Biochemist: The target is a DUF5082 domain-containing protein from Alkalihalobacillus.

Target sequence: MYQSTERIQELLNACEQILNHMEVNESQNMLLEKIKQQLKRSNQQFQYEGNDTGAYKQLQHSVHELSYGLEKLQESVFQDYQSYTNNSIDDFEALSYKEQMNYANIYHAKIDYYSTTKLLQNLEKVNSELMQLL

Starting binder: MSRENVKLMMRILFEIADEDKGGEKLSKKDRDNIMLEIHDVLVELDINKLSEDQIREIIKKIVAAYRKRKAAQ

Structural biologist: All structures and binding effects here are computer predictions, not measurements.

Biochemist: Might E to Q at position 15 be expected to make the binder bind more poorly?

Structural biologist: No, it should bind better. In the binder's first helix, E15 sits near the target's E93, negative beside negative. Neutral Q15 packs against E93 and hydrogen-bonds to it, probably turning repulsion into attraction. This candidate becomes the running best.

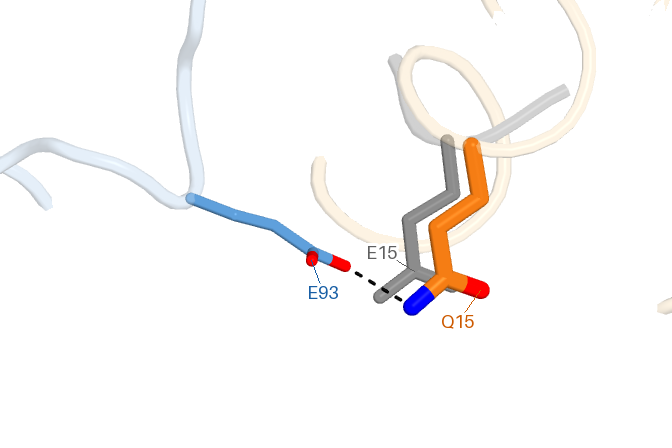
E to Q at position 15 beside the target's E93, with the old side chain gray, the new one orange and target residues blue. Dashes in these pictures mark polar contacts in a single prediction; the text counts only contacts that most of the models share.

Biochemist: Which direction does predicted affinity move with R to E at position 3?

Structural biologist: Sharply downward. R3, in the first helix, hydrogen-bonds to the target's N105 and rests against its H108. Glutamate is shorter, oppositely charged and unable to donate that bond, which may explain the drop, though no reliable complex emerges to inspect.

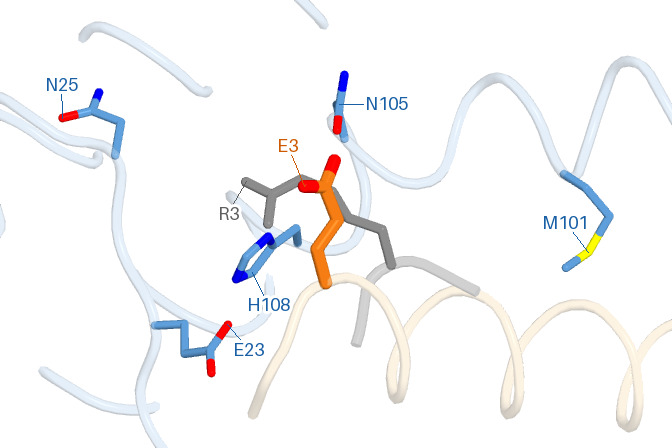
R to E at position 3, with target residues including N105 and H108.

Biochemist: Is M to Q at position 10 a predicted improvement over the running best?

Structural biologist: No, it's a step backward. M10, in the first helix, nestles among the target's F92, Y103, A104 and Y107. Glutamine keeps the aromatic contacts and hydrogen-bonds to the A104 backbone, but that apparently doesn't repay burying a polar amide in hydrophobic surroundings.

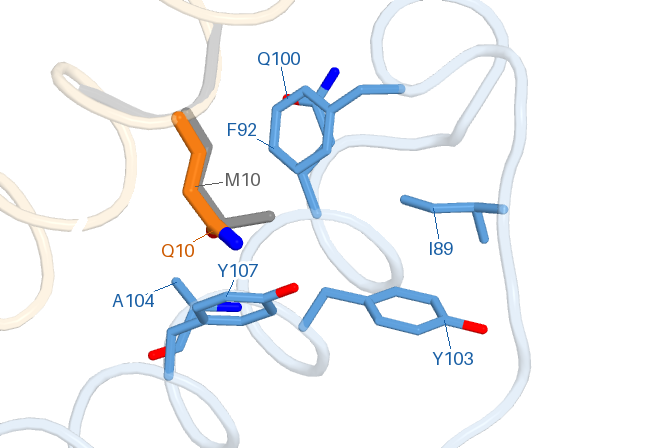
M to Q at position 10, with the target's F92, Y103, A104 and Y107.

Biochemist: Does R to D at position 3 strengthen modelled binding?

Structural biologist: No, it gets much weaker, and the binder's placement is again uncertain. Like glutamate, aspartate presumably cannot replace arginine's contacts with the target's N105 and H108. Whether charge or reach matters more remains open.

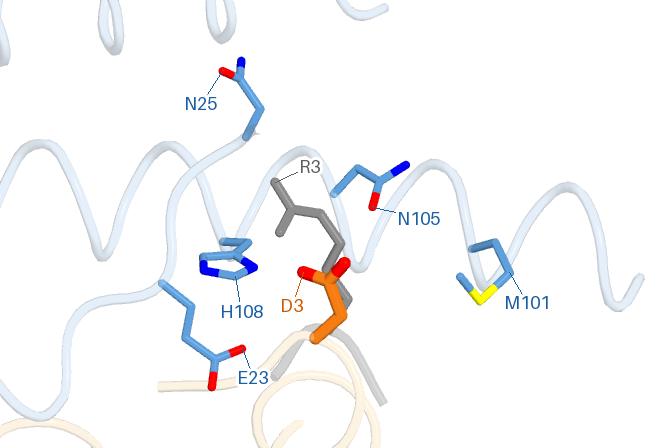
R to D at position 3, with the target's N105, H108 and nearby residues.

Biochemist: Would R to E at position 11 likely compromise the binder's hold?

Structural biologist: Unlikely; the predicted hold stays about the same. R11, in the first helix, lies against the target's F92 and E93, while glutamate touches only F92. The positive charge seems dispensable, but with no gain, the running best keeps arginine.

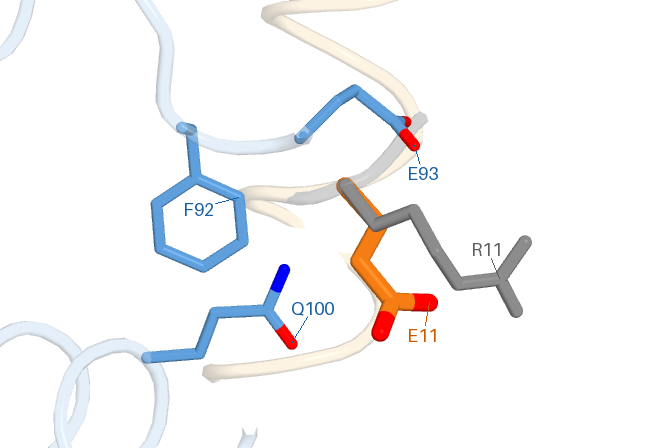
R to E at position 11, with the target's F92, E93 and Q100.

Biochemist: Might M to R at position 35 be expected to bind more poorly?

Structural biologist: Yes, far poorer binding is expected. M35, in the second helix, leans on the target's Y107. Arginine may bring charge where a nonpolar side chain fits, but the resulting complex is too uncertain to confirm that.

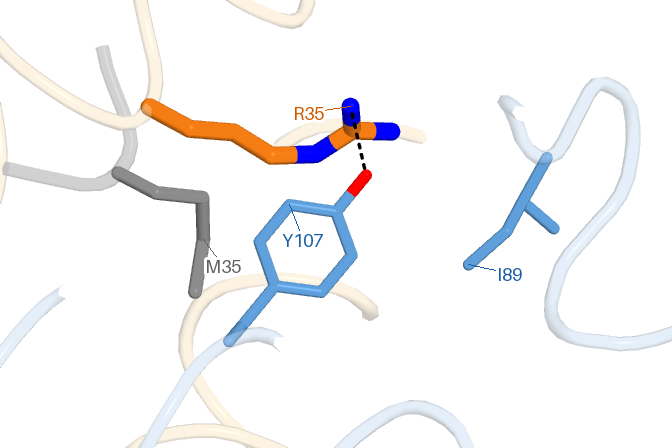
M to R at position 35, with the target's I89 and Y107.

Biochemist: Which way does computed affinity go with R to Y at position 11?

Structural biologist: Downward. Tyrosine touches the target's F92 and E93 just as arginine does, and the binder's S2 even gains a backbone hydrogen bond to the target's E23. The contacts don't explain the loss, though a rigid ring may fit less well than flexible arginine or glutamate.

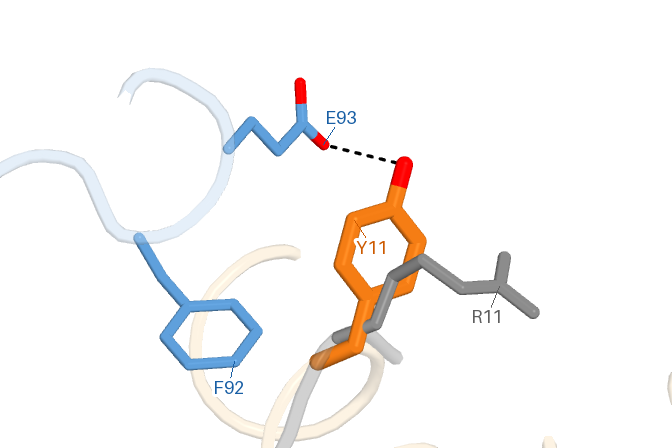
R to Y at position 11, with the target's F92 and E93.

Biochemist: Is M to R at position 10 expected to improve on the running best?

Structural biologist: No, it's a big step backward, with no trustworthy binding arrangement. Methionine's place among the target's F92, Y103, A104 and Y107 now has to take a bulky, charged group. Together with glutamine, this suggests a pocket that dislikes polarity.

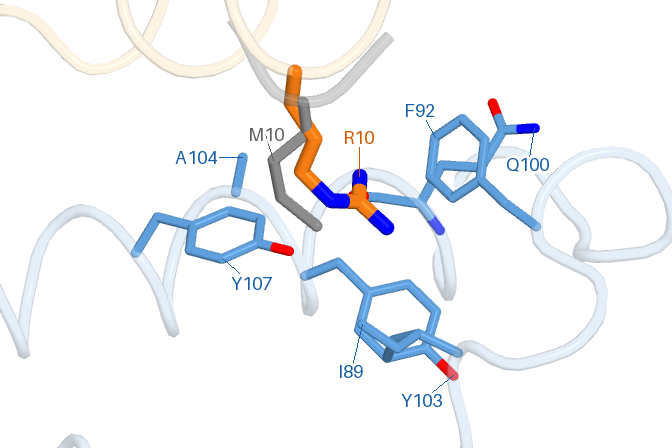
M to R at position 10, with target residues including F92, Y103, A104 and Y107.

Biochemist: Does M to Q at position 1 strengthen predicted binding?

Structural biologist: No, it weakens it. M1, in the binder's opening loop, uses its backbone to hydrogen-bond with the target's H21 backbone and with H108. Q1 loses those bonds and only grazes the target's E23, although the binder's S2 picks up a bond to H108. The side chain may therefore help position the backbone.

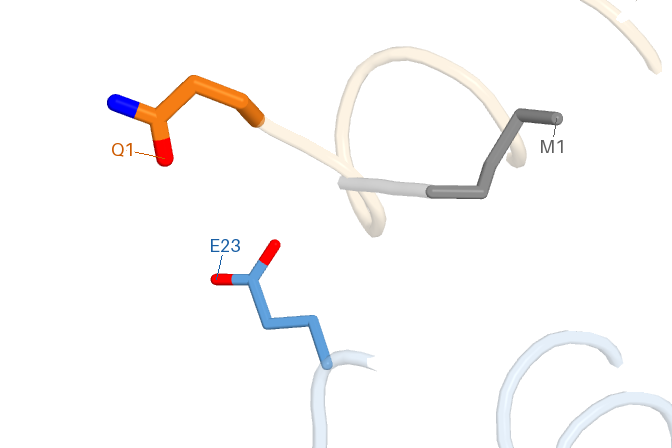
M to Q at position 1 near the target's E23, with the old binder laid onto the new pose.

Biochemist: Would V to A at position 6 likely compromise the hold?

Structural biologist: Yes, severely, by the prediction. V6, in the first helix, fits against the target's A104 and H108. With alanine there is no dependable complex; removing valine's branches plausibly leaves a gap at the interface.

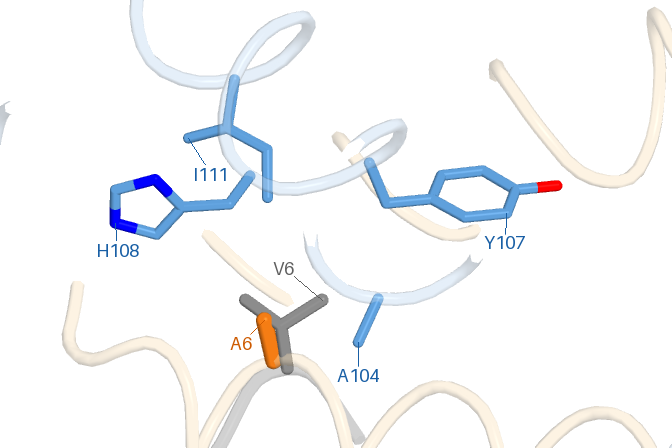
V to A at position 6, with the target's A104, Y107, H108 and I111.

Biochemist: Might V to S at position 43 be expected to bind more poorly?

Structural biologist: Yes, poorer binding is expected. V43, in the second helix, packs against the target's H21. Serine trades that for a backbone hydrogen bond to H21, and the binder's D40 loses its bond to the target's Y114. Valine's nonpolar contact seems more useful.

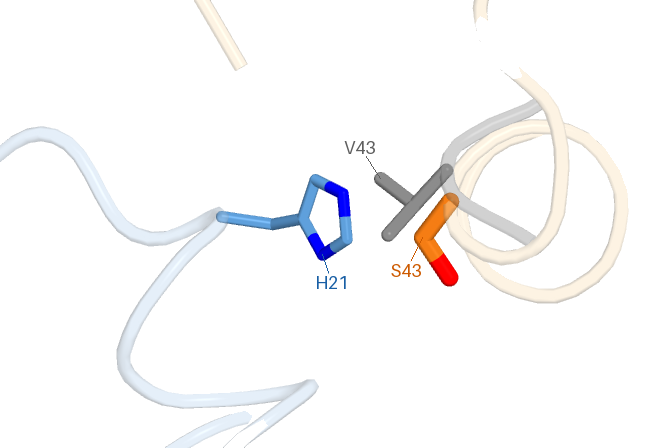
V to S at position 43, beside the target's H21.

Biochemist: Where does modelled affinity move with V to H at position 43?

Structural biologist: Steeply downward, and the binder has no convincing placement. Histidine is larger and more polar than the valine that rests on the target's H21. With serine also behind, I infer that this spot prefers something compact and hydrophobic.

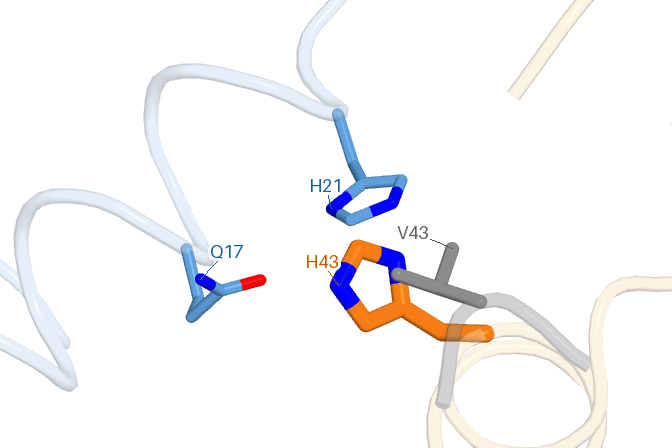
V to H at position 43, with the target's Q17 and H21.

Biochemist: Is D to H at position 32 a predicted improvement?

Structural biologist: Yes, a large one. D32, in the second helix, packs against and hydrogen-bonds to the target's Y107, and forms a salt bridge with its K110. Histidine keeps only the packing. Meanwhile, the binder's L36 gains contact with K110, and the binder's K28 no longer sits near that like charge. Better packing and less repulsion may outweigh the lost polar bonds. This is the new running best.

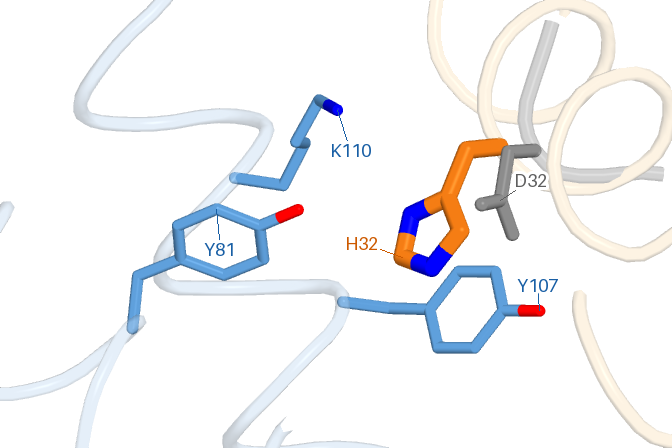
D to H at position 32, with the target's Y81, Y107 and K110.

Biochemist: Does K to H at position 28 strengthen computed binding?

Structural biologist: Yes, it does. In the second helix, lysine and histidine alike only brush the target's N86, N87 and Y107, so the contacts offer no explanation. Shedding positive charge may help, but that is a guess. The substitution joins Q15 and H32 in the running best.

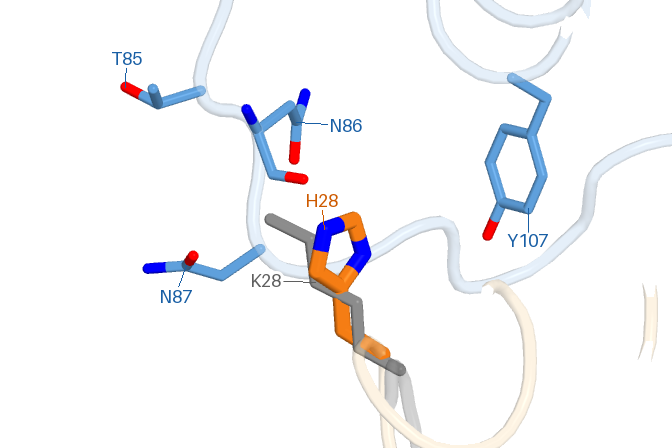
K to H at position 28, with the target's T85, N86, N87 and Y107.

Biochemist: Would M to F at position 35 likely compromise the hold?

Structural biologist: Yes, the predicted hold loosens greatly. Phenylalanine keeps methionine's contact with the target's Y107 and adds I111. Over in the first helix, however, the binder's E4 loses its hydrogen bond to the target's Y97, and the binder's K7 loses both bonding and packing with the target's Q100. The ring may shift the whole binder. Given arginine's result too, this site seems to want a slim, uncharged side chain.

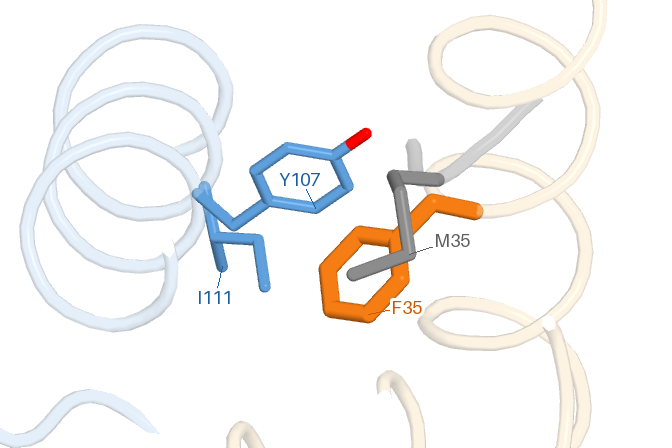
M to F at position 35, with the target's Y107 and I111.

Biochemist: Might K to R at position 7 be expected to bind more poorly?

Structural biologist: Yes, it should. Both side chains reach from the first helix to the target's F92, Y97, Q100 and M101, and both hydrogen-bond to Q100. But the binder's F14 loses contact with the target's Y107, so arginine's broader tip may disturb how the helix sits.

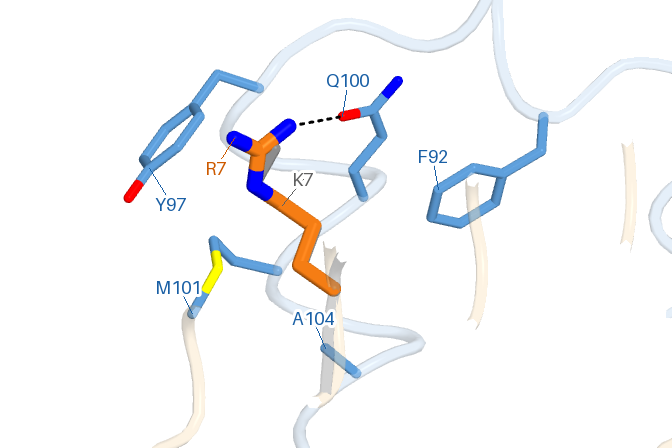
K to R at position 7, with the target's F92, Y97, Q100, M101 and A104.

Biochemist: Which candidate is best overall?

Structural biologist: The one combining E to Q at position 15, D to H at position 32 and K to H at position 28. It is predicted to bind far better than the starting binder, with a confidently modelled interface.

Final binder: MSRENVKLMMRILFQIADEDKGGEKLSHKDRHNIMLEIHDVLVELDINKLSEDQIREIIKKIVAAYRKRKAAQ

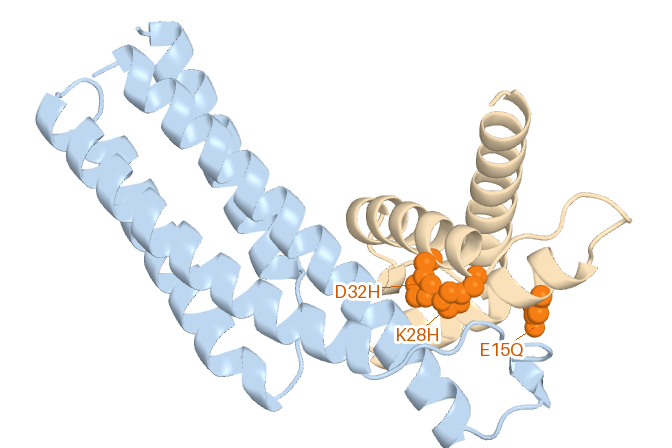
The whole final complex, with the target pale blue, the binder pale orange and side chains that differ from the start as orange spheres.

Biochemist: What does this target want from a binder?

Structural biologist: The predictions favor closely fitting nonpolar side chains: methionine at binder position 10 among the target's F92, Y103, A104 and Y107, methionine at 35 against Y107, valine at 6 against A104 and H108, and valine at 43 against H21. The binder's F14, L36, H39 and D40 also contribute contacts, though their own substitutions are untested.

Around that core, the predictions favor arginine at binder position 3 for the target's N105 and H108, lysine at 7 for Q100, neutral glutamine at 15 for E93, and histidine at 32 for Y107. They also prefer histidine at 28 and methionine at 1, while 11 accepts arginine or glutamate.

They argue against acids at binder positions 3, 15 and 32, polar or charged replacements at 10, 35 and 43, shrinking 6, and aromatic rings at 11 or 35. An extra hydrogen bond or salt bridge seems a poor trade here when it comes at the cost of fit.